# Side-chain requirements of a nanobody against a bacterial nucleoid-associated protein

The surface covered by the starting nanobody lies along one helix of the bacterial nucleoid-associated protein ACD_44C00315G0010 and extends onto an adjoining strand and a second helix. It presents charged and polar side chains to CDR1 and a leucine-rich patch to CDR3.

Target sequence: MADMSNLMKQAQAMQGKLQEIQKQIENLNVTGIAGAGSVKIEITGRHKAKKVEIDDSLLTNKPVLEELICAAFDDAVSKIEKASQDHLRLLTSDFSPDKDK

Starting nanobody: DVQLVESGGGLVQAGGSLRVSCAASGRYLSLYPIGWFRQAPGKEREFVAAIRWSSGSTYYADSVKGRFTISRDSAKNTVYLQMNSLKPEDTAVYYCAARLVLFVDDPSSANNYVYWGQGTQVTVSS

Predicted complex (target, then binder):
Amino acid sequence: MADMSNLMKQAQAMQGKLQEIQKQIENLNVTGIAGAGSVKIEITGRHKAKKVEIDDSLLTNKPVLEELICAAFDDAVSKIEKASQDHLRLLTSDFSPDKDK
Amino acid sequence: DVQLVESGGGLVQAGGSLRVSCAASGRYLSLYPIGWFRQAPGKEREFVAAIRWSSGSTYYADSVKGRFTISRDSAKNTVYLQMNSLKPEDTAVYYCAARLVLFVDDPSSANNYVYWGQGTQVTVSS
């Protein structure tokens, strides 16, 4: 039936967009921040560490530095997770079930 | 796999206008908002403006707000930067770039711009 054929075309287009969005998530660059910016950690969506910036004032306070490194990493991961949850919203804004094109 | 080609650069007198274009090709272009950056000799690359394909939403650096207008033609897969009231300090190589559509950071950050054009020279003489 014509309605079933259109649904299959929409499903294939959505599947292609979902795969592209997943690729984008994996390639994201995010910066996690802790200690009012005194520790910054840049990671990718695959959780590979790219860069760490530490304020010099922390270099003499090992326990605080260690805590802020963990917090900055958690912040970076949370940003990736939020972007992953938002991807469905992007699909619904770009698709309509009754679209032919 | 997005390709970007800039054109329209040139020499213009201060106070004049110039339009540069960014022709985009590839798949899933609606998932890659376009931004313009510029780099003057001896300076770091700086953000100029960005636009989303689907919504047409725009964002401008404070230094160009009110003077530059970014627009798109989705049928031609082309983004334009209309530059008015040009100043010598606008002299730079202008690059278009395609970013990831996900909103993890500010569109003015070069982070998550993953495809870049080769640039077009804009020179503003005093």

Residues are numbered sequentially along each chain, not by an antibody scheme. All structures and binding outcomes are computer predictions, not measurements. Each design is compared with the parent sequence, the best design up to that point.

## 1. Position 32

With asparagine in place of Tyr32 in CDR1, the design ranks lower than the starting sequence. The tyrosine hydrogen-bonds to target Glu20 and rests against Glu20 and Gln24, whereas the variant has no reliable pose. Asparagine is polar but probably too short to reproduce these contacts.

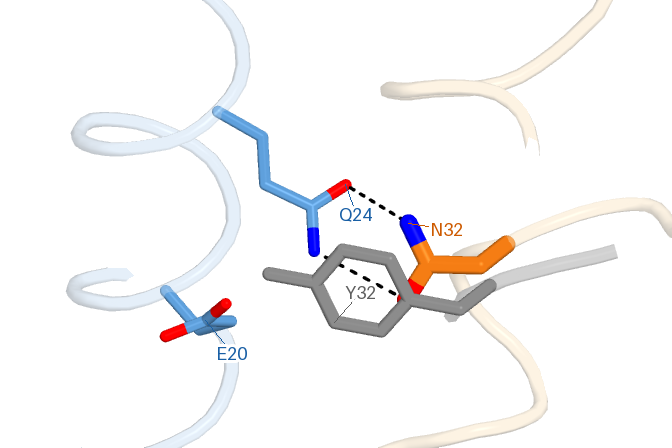
Asparagine (new, orange) in place of Tyr32 (old, gray), with target Glu20 and Gln24 in blue. Here and below, any dashes link polar atoms that lie close in one sampled model; a bond that most other predictions lack is treated as absent in the text.

## 2. Positions 52 and 115

Histidine in place of Arg52 and isoleucine in place of Tyr115 send computed binding sharply down. In the parent sequence, Arg52 of CDR2 only grazes target Leu90, and Tyr115 of CDR3 has no persistent partner. These sparse contacts do not explain why the variant cannot be placed with confidence.

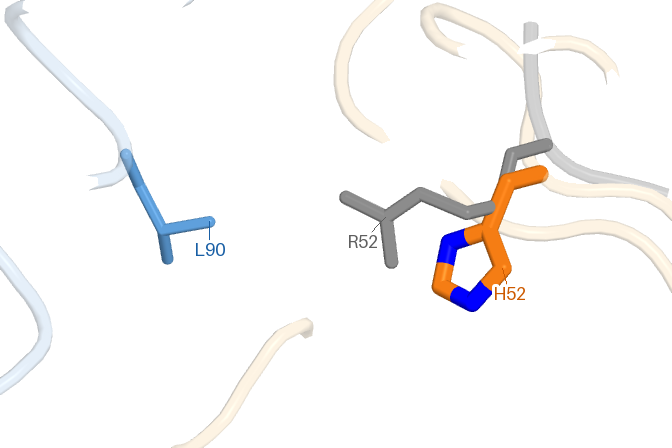
Histidine in place of Arg52, overlaid on the parent pose, with target Leu90.

## 3. Positions 32 and 103

A design with leucine in place of Tyr32 and methionine in place of Phe103 is predicted to bind far worse. No dependable pose emerges. Leucine cannot supply the hydrogen bond to target Glu20, while Phe103 has no stable contact to lose. Position 32 is thus the likelier cause, although the replacements are not separated.

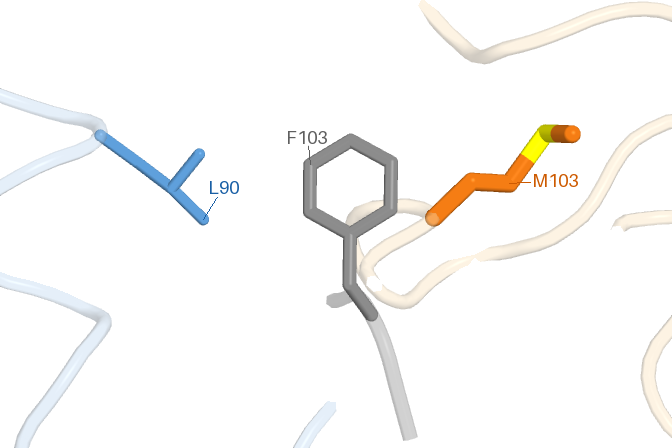
Methionine in place of Phe103, overlaid on the parent pose, with target Leu90.

## 4. Position 57

With arginine in place of Ser57 in CDR2, computed binding goes up. Neither residue touches the target consistently, so direct contacts do not account for the gain, though attraction to the target's acidic C-terminal residues may contribute. Arg57 enters the parent sequence.

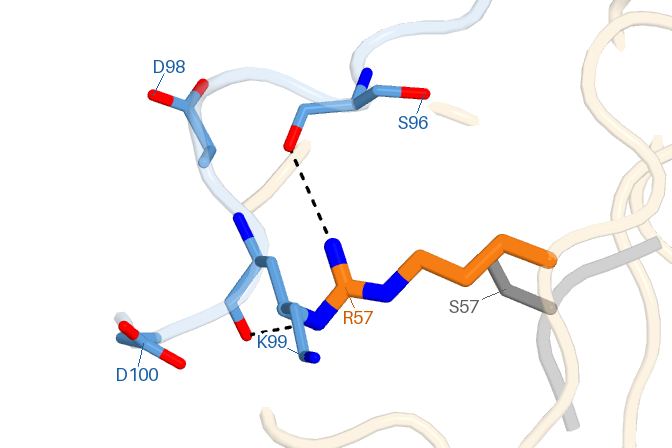
Arginine in place of Ser57, with target Ser96, Asp98, Lys99 and Asp100.

## 5. Positions 33 and 103

Serine in place of Pro33 and tyrosine in place of Phe103 give a design that ranks much lower. Neither original residue holds the target steadily, yet the pose becomes uncertain. Proline restricts the backbone, so its loss may loosen CDR1, but the added hydroxyl at 103 could also matter.

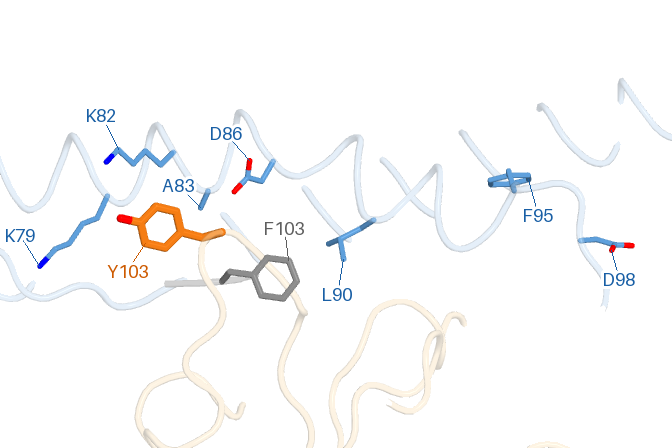
Tyrosine in place of Phe103, with target Lys79, Lys82, Ala83, Asp86, Leu90, Phe95 and Asp98.

## 6. Positions 31 and 32

With isoleucine in place of Leu31 and valine in place of Tyr32, the nanobody is expected to be a much weaker binder. Leu31 lies against target Lys17, Glu20 and Ile21 and makes a backbone hydrogen bond to Gln24; the variant finds no convincing arrangement. Both new side chains branch near the backbone and may fit the helix poorly, and valine lacks the hydroxyl that tyrosine offers Glu20.

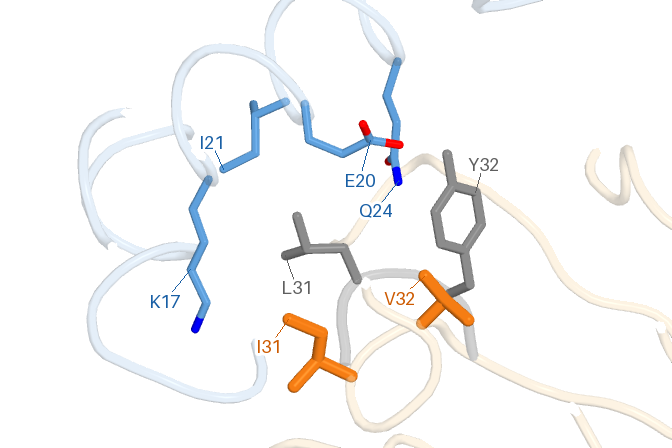
Isoleucine and valine in place of Leu31 and Tyr32, overlaid on the parent pose, with target Lys17, Glu20, Ile21 and Gln24.

## 7. Positions 32 and 33

Asparagine in place of Tyr32, with aspartate in place of Pro33, lowers computed binding. The ring that meets target Glu20 and Gln24 is gone, and the pose is unresolved. Aspartate adds negative charge near an acidic site, but its own effect cannot be isolated.

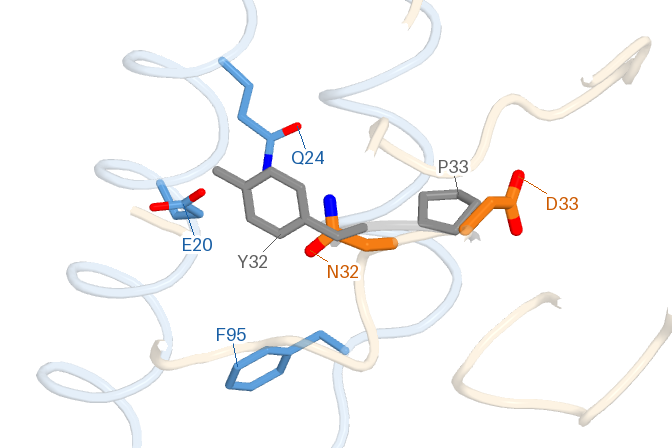
Asparagine and aspartate in place of Tyr32 and Pro33, with target Glu20, Gln24 and Phe95.

## 8. Position 33

The design with tyrosine in place of Pro33 ranks far lower. Although the proline has no lasting target contact, this replacement alone leaves the complex ill-defined. Either proline shapes CDR1, it seems, or the position cannot accommodate a large ring.

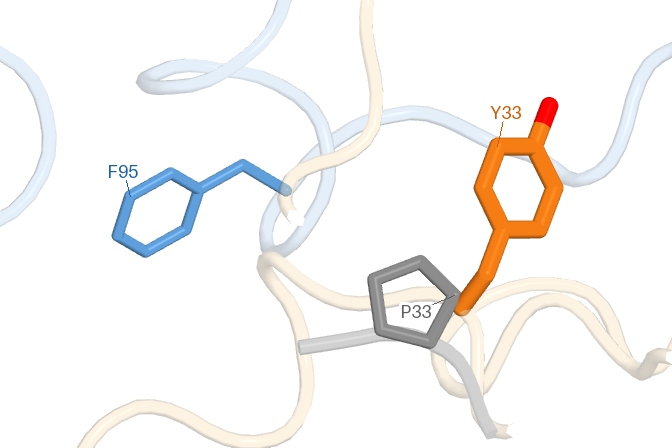
Tyrosine in place of Pro33, with target Phe95.

## 9. Position 101

With serine in place of Val101 in CDR3, the nanobody is predicted to bind worse. The backbone hydrogen bond to target Gln24 survives, and serine adds hydrogen bonds to Gln24 and His87, but contact with Leu90 disappears and the pose shifts. The new polar interactions apparently do not repay the lost hydrophobic packing.

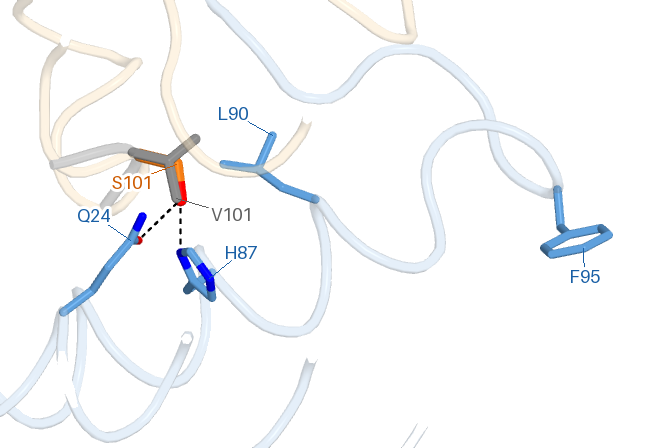
Serine in place of Val101, with target Gln24, His87, Leu90 and Phe95.

## 10. Position 32 alongside Arg57

Asparagine in place of Tyr32, now in the parent sequence carrying Arg57, brings computed binding far down. The contacts with target Glu20 and Gln24 again give way to an uncertain pose, suggesting that Arg57 cannot compensate for the tyrosine.

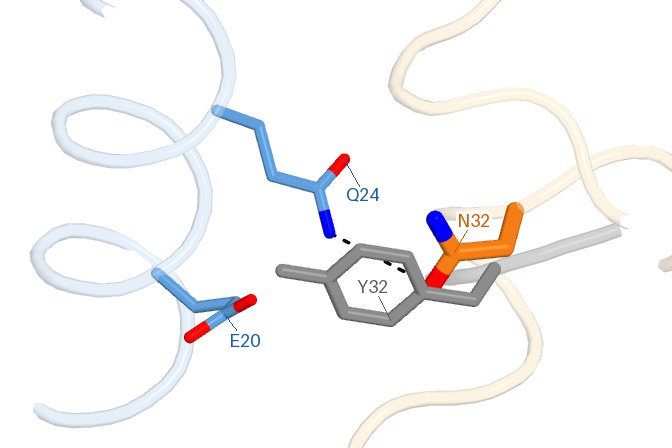
Asparagine in place of Tyr32, with target Glu20 and Gln24.

## 11. Positions 52 and 100

With tyrosine in place of Arg52 and threonine in place of Leu100, the design ranks higher. Arg52 has no regular partner in the parent, whereas Tyr52 lies against Asp94 and Ser96 in the target's C-terminal tail. The smaller Thr100 retains contact with target Gln24 but gives up Leu28, and binder Phe103 now meets target Pro97. Engagement of the tail may explain the gain, though neither replacement can be credited alone. Both are carried forward.

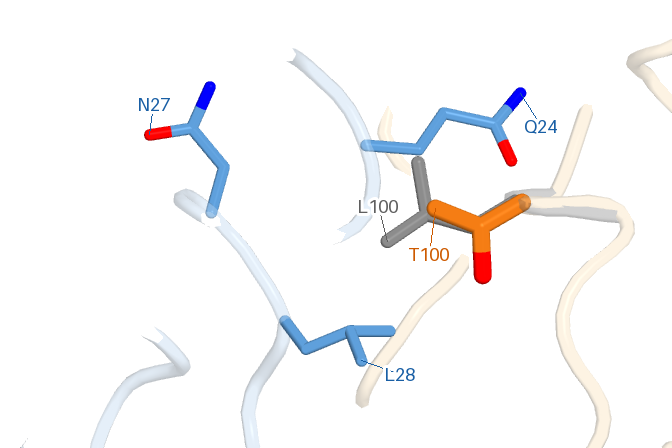
Threonine in place of Leu100, with target Gln24, Asn27 and Leu28.

## 12. Position 52

Leucine in place of Tyr52 leaves computed binding essentially unchanged. Packing against target Asp94 and Ser96 is lost, as are the hydrogen bonds from binder Ser55 to Asp94. These contacts therefore seem dispensable here, and the preceding gain may owe more to removing arginine or introducing Thr100. The parent sequence keeps Tyr52.

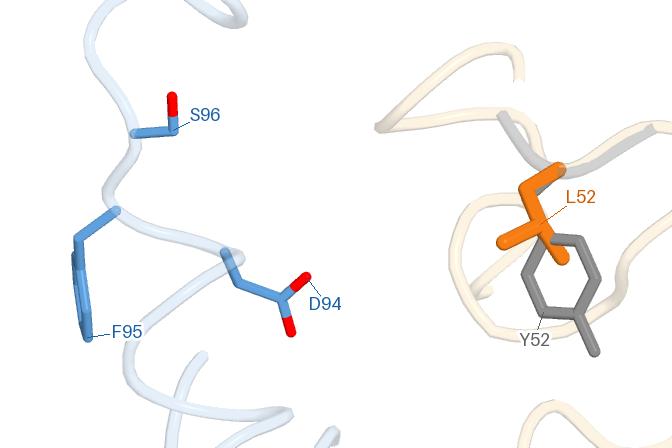
Leucine in place of Tyr52, with target Asp94, Phe95 and Ser96.

## 13. Positions 54 and 103

Methionine in place of Ser54 and arginine in place of Phe103 are expected to make a stronger binder. Met54 preserves the backbone hydrogen bond to target Asp94 and adds packing along Thr92, Ser93 and Asp94. Where Phe103 touched target Pro97, Arg103 forms a salt bridge with Asp100, bonds to the backbone of Asp94, rests on Ser96 and makes a backbone hydrogen bond to Lys99.

Long, flexible side chains plausibly suit this loop, with arginine complementing its acidic groups. Their separate contributions are unknown, and both join the parent sequence.

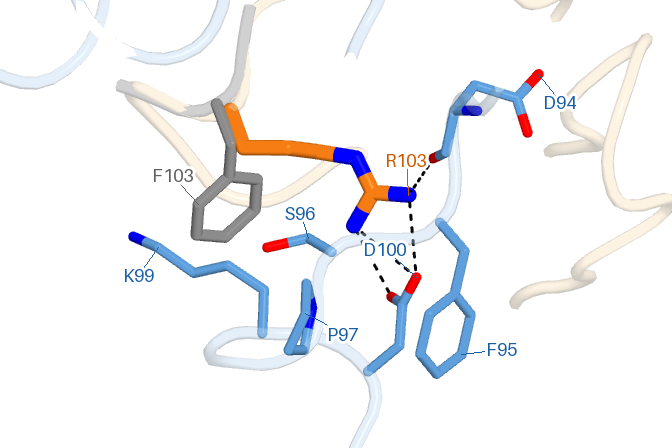
Arginine in place of Phe103, with target Asp94, Phe95, Ser96, Pro97, Lys99 and Asp100.

## 14. Positions 57 and 100

With serine in place of Arg57 and leucine in place of Thr100, both starting residues, computed binding goes down. By now Arg57 forms a salt bridge with target Asp100, which serine cannot replace. Binder Thr100 hydrogen-bonds to target Gln24 and touches Leu28, whereas leucine offers only packing, against Gln24, Asn27 and Leu28. Binder Asn111 also loses a backbone hydrogen bond to target Asn29. Together, the polar losses probably outweigh the added packing.

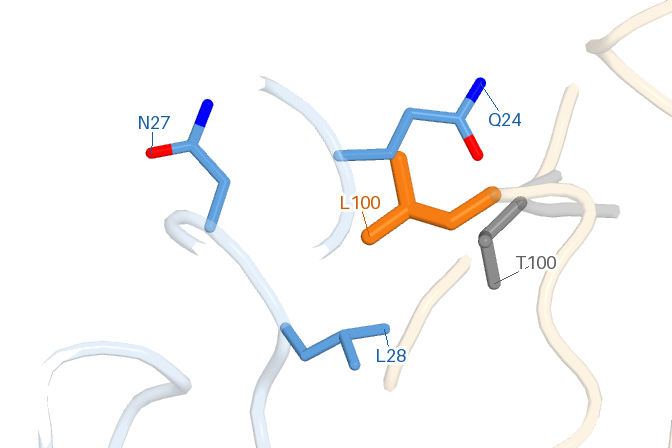
Leucine in place of Thr100, with target Gln24, Asn27 and Leu28.

## 15. Positions 52 and 115

A design with arginine in place of Tyr52 and leucine in place of Tyr115 is predicted to bind much worse. In the parent, Tyr52 contacts target Asp94 and Tyr115 merely brushes Lys23; the variant has no trustworthy pose. Because earlier parents tolerate Arg52, a structural role for Tyr115 is plausible, but this position is never changed alone.

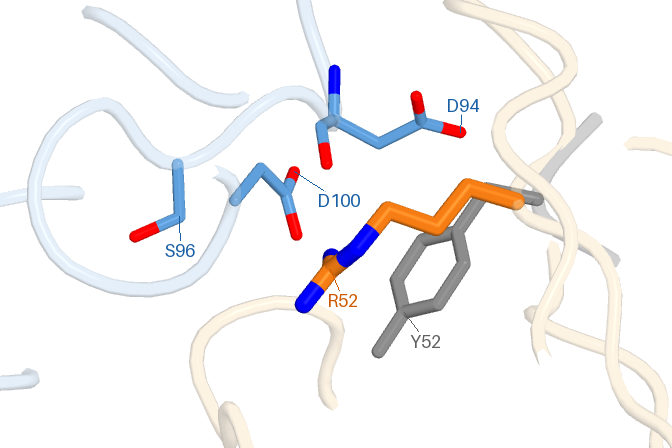
Arginine in place of Tyr52, overlaid on the parent pose, with target Asp94, Ser96 and Asp100.

## 16. Positions 104 and 111

Leucine in place of Val104 and threonine in place of Asn111 yield a design that ranks lower. Leucine keeps valine's contacts with target Leu28 and Val30 and also reaches Lys79 and Ala83. Threonine, however, scarcely meets target Asn29, to which Asn111 was hydrogen-bonded. Binder Asn112 stops packing against Asn29, and Thr100 trades its Gln24 hydrogen bond and Leu28 contact for simple packing against Gln24. A broader contact again appears not to offset lost hydrogen bonds.

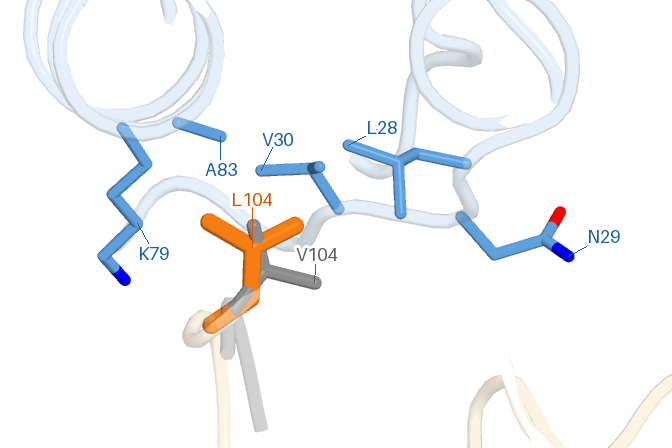
Leucine in place of Val104, with target Leu28, Asn29, Val30, Lys79 and Ala83.

## The resulting interface

Design 13 is the best overall and ranks far higher than the start, with a moderately confident predicted interface. It carries Tyr52, Met54, Arg57, Thr100 and Arg103.

Final sequence: DVQLVESGGGLVQAGGSLRVSCAASGRYLSLYPIGWFRQAPGKEREFVAAIYWMSGRTYYADSVKGRFTISRDSAKNTVYLQMNSLKPEDTAVYYCAARTVLRVDDPSSANNYVYWGQGTQVTVSS

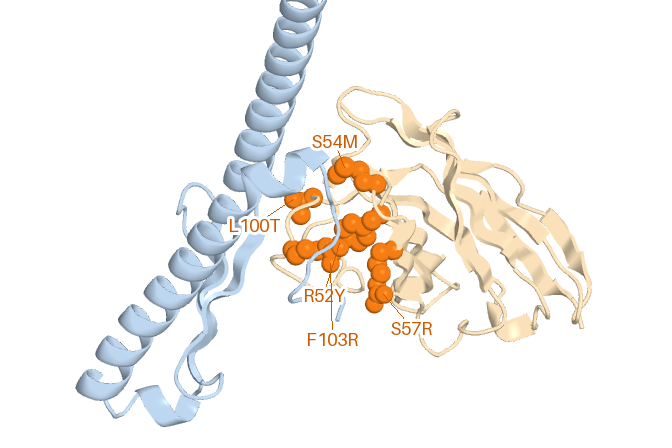
The final complex, with the target pale blue, the binder pale orange and side chains that differ from the start as orange spheres.

The predictions favor a binder that holds the helices and strand while reaching the tail. In CDR1, Tyr28, Leu31 and Tyr32 cover the helix around target Glu20, with tyrosine preferred at 32 and proline beside it at 33. In CDR3, hydrophobic side chains at 101, 102 and 104 cover the patch around target Leu28 and Leu90, flanked by hydrogen bonds from Thr100 to target Gln24 and from Asn111 and Asn112 to target Asn29. At the tail, the favored combination has arginines at 57 and 103 facing target Asp100, and methionine at 54 within a CDR2 segment hydrogen-bonded to target Asp94. Position 52 accepts tyrosine or leucine.

The predictions disfavor smaller residues at 32, a bulky ring at 33, serine at 101 and extra packing gained at the expense of polar contacts. More tentatively, they argue against aliphatic replacements for Tyr115.